Reading the interface between a minibinder and a Vairimorpha RING protein

A tyrosine in a loop is the only aromatic residue at a site otherwise rich in leucine, isoleucine and other aliphatic side chains. The site belongs to a RING-type domain-containing protein from Vairimorpha, and the sequence shown may be only part of that protein. Every structure and outcome here comes from a model's prediction, and nothing is measured in the laboratory.

Target: MNEEELLQSLIFCYLCYYPENKTASTSLLISYCMHVICNNCIKETDYCVICNTKTTFVPLNKSISSKLKRNPTELFSRPVDISMFQITSSINLIEYLKEQIKVYKKLLKLARIEIEKLKSKNEQRNIKRSINKKESINNDKIKRVCDIIKTTKRKSDKSTSVLDFSNSSYTAGRLTIPKDFNPYKKFYRK

Starting binder, 63 residues: MPSFPELARQMRRLFRAAARTEDLDRLLAEFQAVAAGFEEYVRRDPRAARRLERSVGRLLGFS

Backbone model:
């Protein structure tokens, strides 16, 4: 992710982190105190719950959006307002991403636990089938079948689960977050 | 306290660094330090505070 991609990501609701979206049905409002809240989260357009002050909210139109996204190198003689907005939004975004990383790590741990439960149930079922096959099979044959099934499952699980998930999460090489990461997408329909 | 040009240079360095670092705790601390610098700059200079108010008004479309 380069500077321009970061600047494009700085406009979002400070309460639900709904991003600026060119085609979204949800619109963003910006206050005189330079805080951004979406129309779903806002209760009063003359009060900012983030700083607890009386203020005015106006629609965050394309003109305001483009000014807020100006590259810092272009701000050499520009007003402090855009600089403070970009810093404030960057702080809020980093804090949100840190929390999302914690949530994803917890979900991955729960998924690994569930996978192990399912593997254990399959192993028990396969052992039970080997026993029911039967009395004509001696203990060595039953043991070999169970060992073969366990070995085959481990190879299949290893190649499937490791490559698909680990690479997509960590190959971006930036802030540990994929380029197309949208914090609000997790709140949309699956 | 840093001047506005110093704060702006710090901002530019941080935005470039944010594209390449995985240390979010360090980035957060550095952004917070720059934020504190801008807040102090505005607080100490009433002319800067007035310029900020006028600039926000122009930005948001107030006359």
């Amino acid at each position: 992710m380069n500077e321009e991609e970061l600047l494009q990501s700085l406009i979002f609701c400070y309460l639900c982190y709904y991003p600026e979206n060119k085609t979204a049905s949800t619109s963003l409002l910006i206050s005189y105190c330079m805080h951004v809240i979406c129309n779903n989260c806002i209760k009063e357009t003359d009060y900012c719950v983030i700083c607890n002050t009386k203020t005015t909210f106006v629609p965050l139109n394309k003109s305001i959006s483009s000014k807020l996204k100006r590259n810092p190198t272009e701000l050499f003689s520009r007003p402090v307002d855009i600089s403070m907005f970009q810093i404030t939004s960057s702080i809020n975004l980093i804090e949100y991403l840190k929390e999302q990383i914690k949530v994803y790590k917890k979900l991955l741990k729960l998924a690994r636990i569930e996978i192990e439960k399912l593997k254990s149930k399959n192993e028990q079922r396969n052992i039970k089938r080997s026993i029911n096959k039967k009395e004509s099979i001696n203990n060595d044959k039953i043991k070999r079948v169970c060992d073969i099934i366990k070995t085959t499952k481990r190879k299949s699980d290893k190649s499937t689960s490791v490559l698909d998930f680990s690479n997509s999460s960590y190959t971006a090489g930036r802030l540990t977050i994929p380029k197309d990461f949208n914090p609000y997408k997790k709140f949309y329909r699956k | 306290m840093p001047s506005f040009p110093e704060l702006a240079r710090q901002m530019r360095r941080l935005f470039r660094a944010a594209a390449r670092t995985e240390d979010l705790d360090r980035l957060l601390a550095e952004f917070q330090a720059v934020a504190a610098g801008f807040e102090e700059y505005v607080r100490r200079d009433p002319r800067a505070a007035r310029r900020l108010e006028r600039s926000v008004g122009r930005l948001l479309g107030f006359s």

The binder has three helices. Helix 1 runs past target P72 toward L6 and L7, helix 2 follows the target helix bearing I87, I91 and I94, and helix 3 reaches from target D81 to that tyrosine, Y32. Each variant is compared with the parent, the best design so far. Swaps always refer to the binder.

1. Q: What does R16G/L28I do, in helices 1 and 2? A: The variant is less likely to bind, by the model. Binder R16 forms a salt bridge with target E3, which glycine cannot keep. Binder I28 still lies against target I94 and E95 but lacks the leucine's contact with I91. Glycine and isoleucine both tend to support a helix less well than the residues they replace, and the cost cannot be assigned to either swap alone.

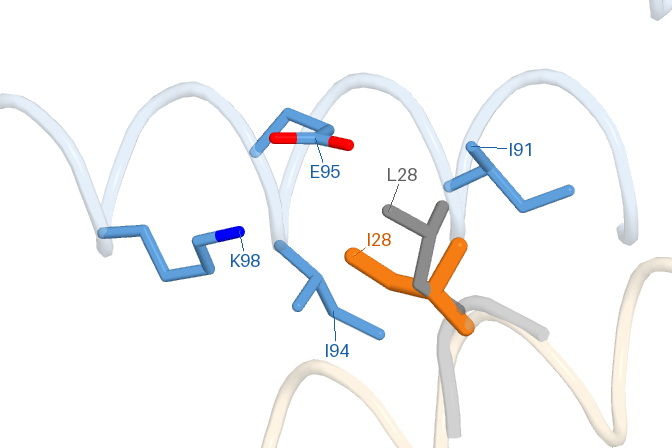
Binder swap L28I beside target I91, I94, E95 and K98, with the old side chain gray, the new one orange and target residues blue. These views use one predicted model apiece and draw its polar contacts as dashes; only those that persist from model to model count as bonds in the text.

2. Q: How does F38T fare in helix 2? A: It is disfavored by the calculation. In the parent, the ring of F38 rests on target S83 and M84. With threonine the model cannot place the binder reliably, so there are no new contacts to read. A small, polar side chain probably leaves this surface poorly covered.

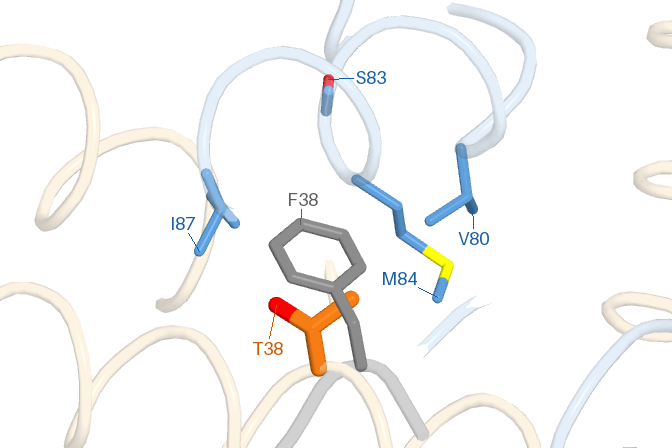
Binder swap F38T with target V80, S83, M84 and I87.

3. Q: What follows from A8M in helix 1? A: The swap is expected to help, and this variant becomes the parent. Alanine makes no consistent contact with the target, whereas methionine just reaches target P72 and S83. Binder F38 also picks up target I87. The longer, flexible chain may fill spare room, although such light contacts explain the gain only in part.

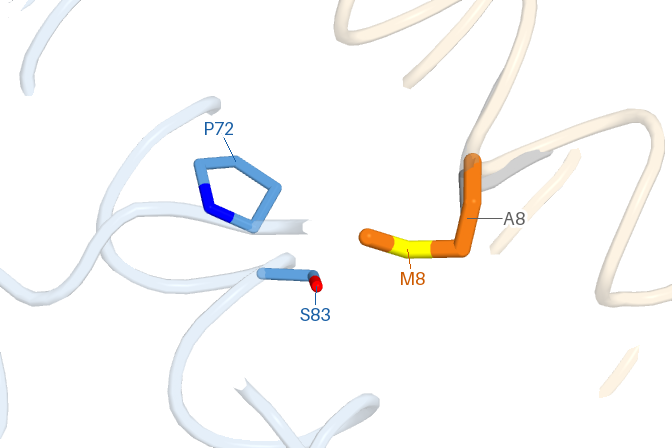
Binder swap A8M near target P72 and S83.

4. Q: What is the effect of L59F in helix 3? A: It is inferior by the score. Leucine sits against target M34 and K67, and phenylalanine keeps both while adding I64 and L68. The contacts alone do not explain the loss. A rigid ring may fit this spot less comfortably than leucine, even while touching more of it.

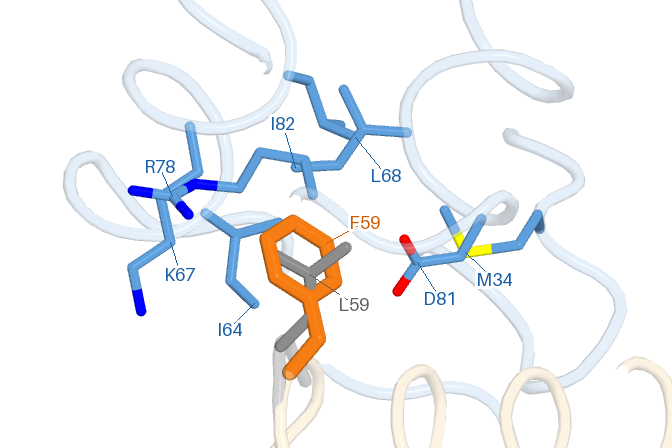
Binder swap L59F among target M34, I64, K67 and L68.

5. Q: How does the model treat F38Y? A: The swap is predicted to destabilize the complex. Tyrosine stays on target S83 and M84 but loses I87, and binder R16 no longer packs against target E3. The added hydroxyl may be awkward on this largely nonpolar patch. Taken with F38T, this suggests that the position needs both bulk and a nonpolar tip.

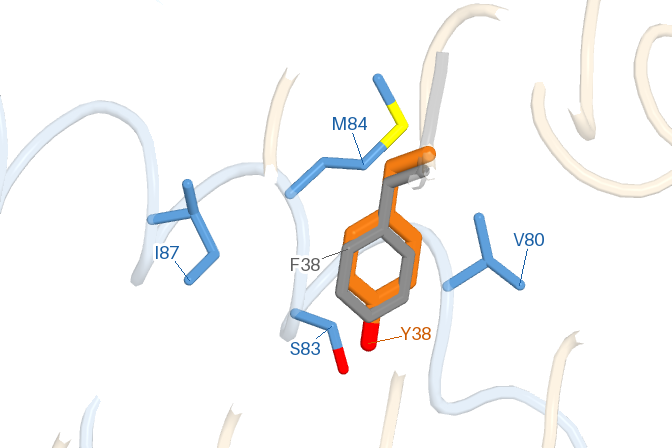
Binder swap F38Y with target V80, S83, M84 and I87.

6. Q: What happens with M8Y? A: It is expected to hurt, so M8 stays. Tyrosine presses on target P72, which methionine only grazes, and binder F15, L27 and S55 gain contacts. However, binder M11 loses target Q86, and binder R16 loses its salt bridge to target E3. The ring may shift helix 1 where a flexible chain can adapt.

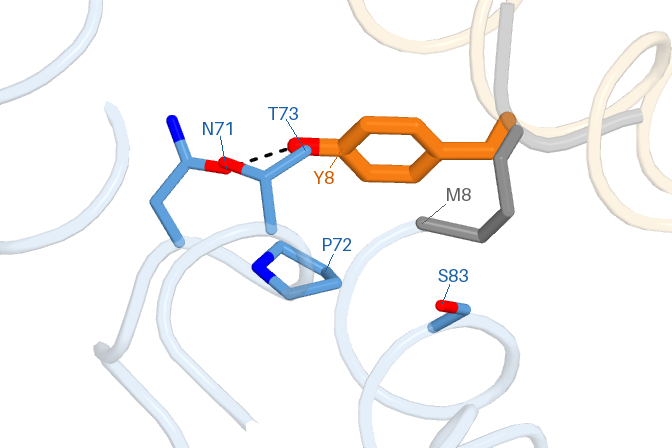
Binder swap M8Y near target N71, P72, T73 and S83.

7. Q: Where does M11H, in helix 1, leave the design? A: It is more likely to bind, by the model, and is carried forward. Histidine retains the methionine's contacts with target S83, Q86 and I87, adds P72, and forms a hydrogen bond to S83. A ring with polar nitrogens plausibly suits this mix of polar and oily neighbors. Nearby contacts rearrange too: binder M8 gains target P79, and binder F15 trades target L10 and Q86 for E3.

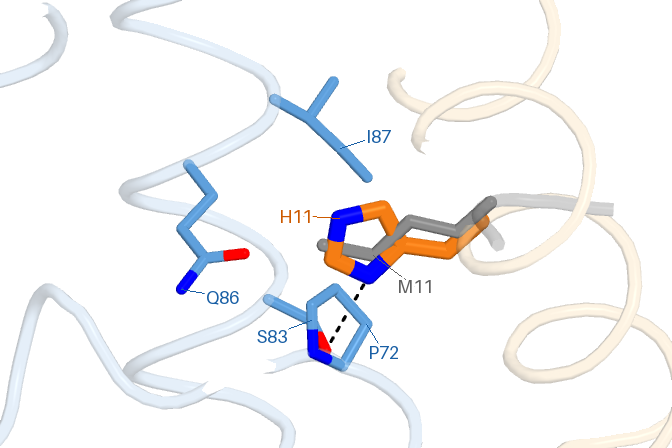
Binder swap M11H among target P72, S83, Q86 and I87.

8. Q: What comes of L28G in helix 2? A: The score is about level, and the parent is kept. Leucine covers target I91, I94 and E95, while glycine only brushes I94. Binder L24 gains target L97, which may compensate. This tolerance hints that R16G is the costlier swap in variant 1, though the parent and the replacement at position 28 both differ.

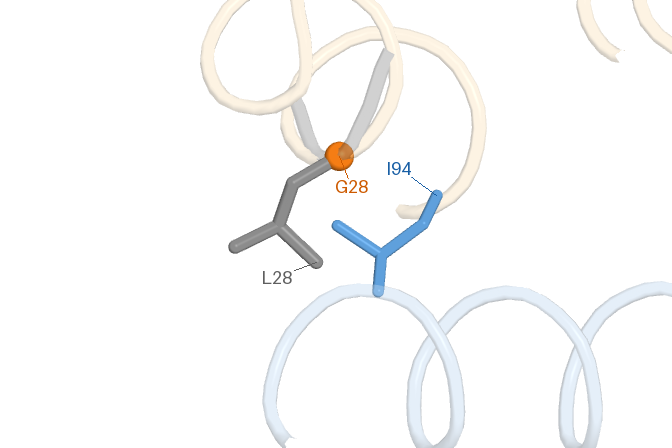
Binder swap L28G beside target I94, with the old binder laid onto the new pose.

9. Q: What does A35L/L52Y do, in helices 2 and 3? A: The pair is predicted to stabilize the complex, and both swaps enter the parent. Binder A35 hardly reaches target I87 and I91, whereas leucine packs against both and against M84. Binder Y52 keeps the leucine's partners, target V80 and D81, and binder V56 gains D81. Better cover of the nonpolar stripe by L35 is a plausible cause, but neither swap is tested alone.

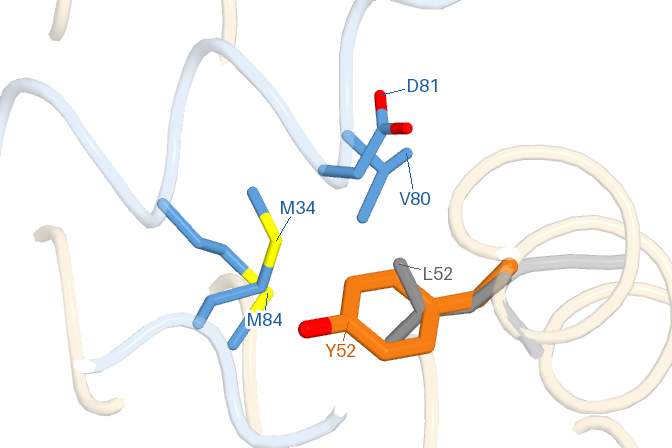
Binder swap L52Y with target M34, V80, D81 and M84.

10. Q: How does F62V fare in the binder's tail? A: The calculation finds little difference, so F62 stays. In this parent the phenylalanine makes only glancing contact with target Y32. Valine settles against that ring, with no predicted benefit.

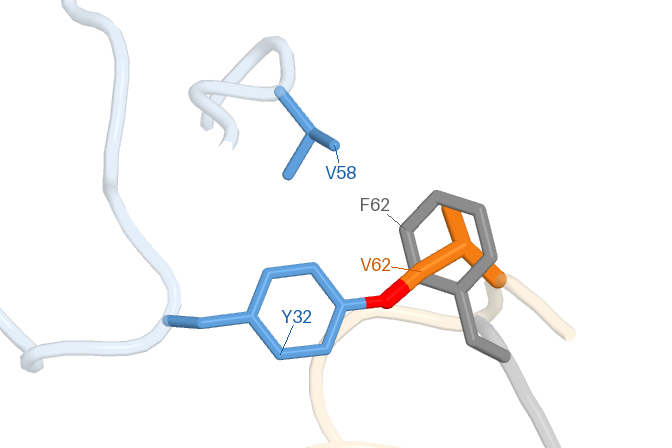
Binder swap F62V near target Y32 and V58.

11. Q: And F62M? A: It is about as likely to bind as the parent, by the model, and is not kept. Methionine also rests on target Y32 more closely than phenylalanine does. Since three differently shaped side chains perform alike, this tail position probably contributes little.

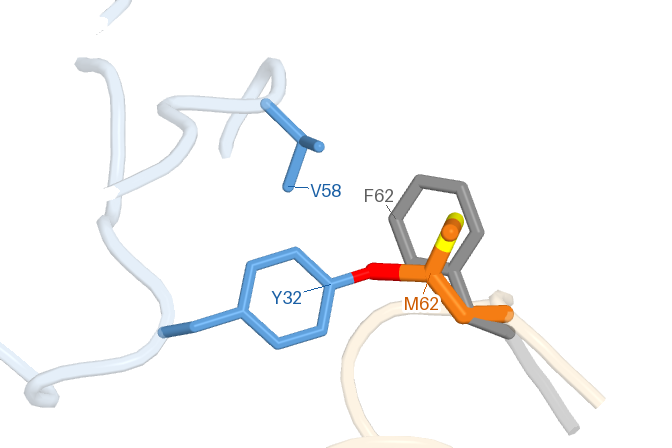
Binder swap F62M near target Y32 and V58.

12. Q: What is the effect of S55Q in helix 3? A: It is expected neither to help nor to hurt, and the parent stands. Serine makes a hydrogen bond to target D81. The longer glutamine packs on D81 and hydrogen-bonds to the target backbone at R78, V80 and D81. Meanwhile binder V34, L35 and V56 lose target I87, M84 and D81, respectively, so the polar gains may be offset by lost packing.

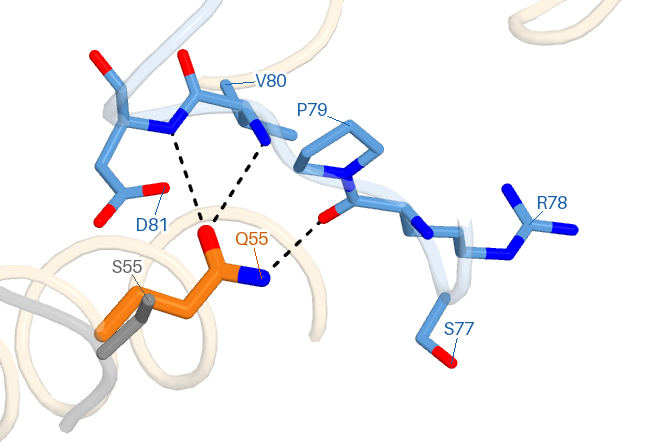
Binder swap S55Q beside target S77, R78, P79, V80 and D81.

13. Q: What follows from F15M/E39R, in helices 1 and 2? A: The variant is on a par with the parent by the score, and neither swap is kept. Binder M15 holds the phenylalanine's contacts with target L6, L7 and P72 and adds E3, while binder H11 gains a hydrogen bond to target Q86. Binder R39, like the glutamate, only skims target M84. Both swaps appear tolerated, although opposing effects could cancel.

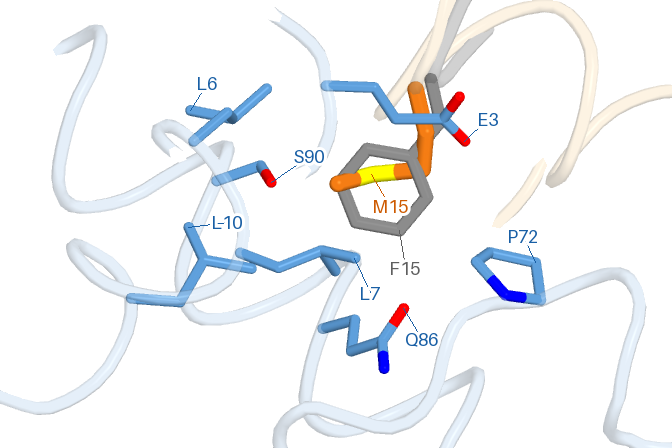
Binder swap F15M among target E3, L6, L7, L10, P72, Q86 and S90.

14. Q: How does the model treat E39I? A: It is strongly disfavored by the calculation, and no trustworthy arrangement of the complex emerges. The parent's glutamate has only marginal contact with target M84, so contacts do not explain a loss this large. Because arginine is tolerated alongside F15M, the negative charge seems dispensable. The position may instead need a polar, helix-friendly side chain, which the β-branched isoleucine is not.

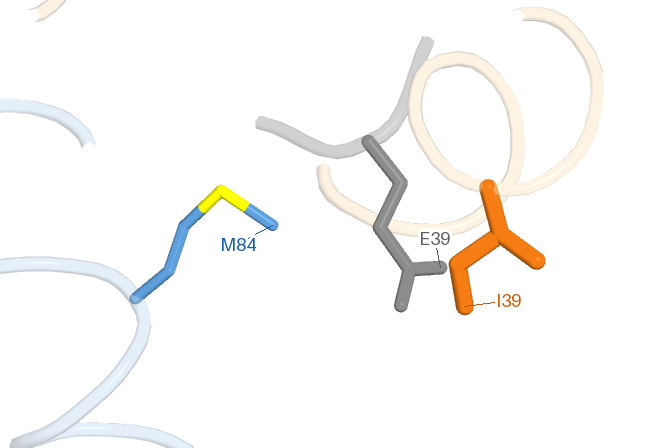
Binder swap E39I near target M84, with the variant laid onto the earlier design's pose.

15. Q: What happens with R58N in helix 3? A: The predicted outcome is essentially unchanged, and R58 stays. Neither arginine nor asparagine makes lasting contact with the target, which probably explains why removing the charge matters so little.

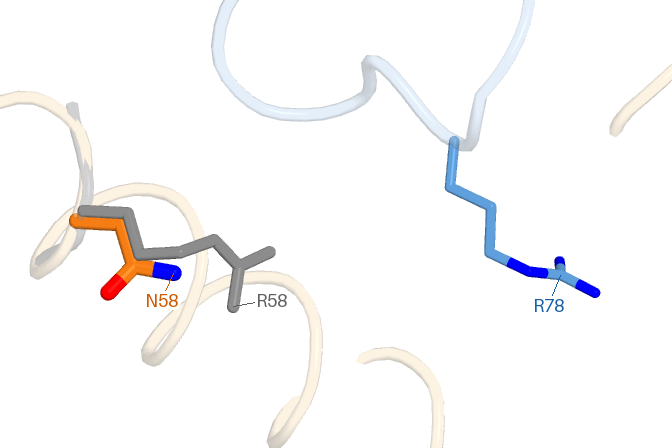
Binder swap R58N near target R78.

The best design overall is variant 9, which carries A8M/M11H/A35L/L52Y. It is far superior to the starting binder by the score, and the model is confident of its interface.

Final binder: MPSFPELMRQHRRLFRAAARTEDLDRLLAEFQAVLAGFEEYVRRDPRAARRYERSVGRLLGFS

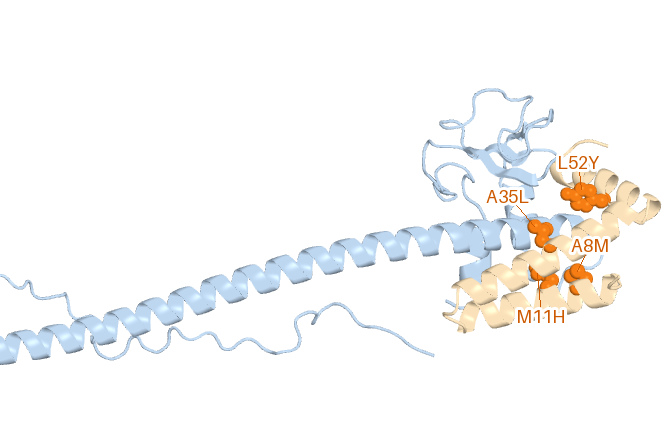
The whole final complex, with the target pale blue, the binder pale orange and the side chains that differ from the start as orange spheres.

What does this target want from a binder? The predictions favor nonpolar cover along the target's M84, I87, I91 and I94 stripe, supplied by binder F31, V34, L35 and F38. Phenylalanine is the best residue tried at position 38. At the stripe's far end, binder L24 packs on target I94, and D25 forms a salt bridge with target K98.

In binder helix 1, the model prefers a flexible methionine at position 8, which finally rests on target L75, and a histidine at 11 that both packs and hydrogen-bonds to target S83. Position 15 covers target L6, L7 and P72 with a large nonpolar side chain. In binder helix 3, Y52 and S55 meet target D81, while the aliphatic V56, L59 and L60 cover the patch around target Y32, M34 and I64.

Binder positions 28, 58 and 62 tolerate the single swaps tried. The predictions argue against threonine or tyrosine at 38, tyrosine at 8, phenylalanine at 59, the R16G/L28I pair and, most strongly, isoleucine at 39.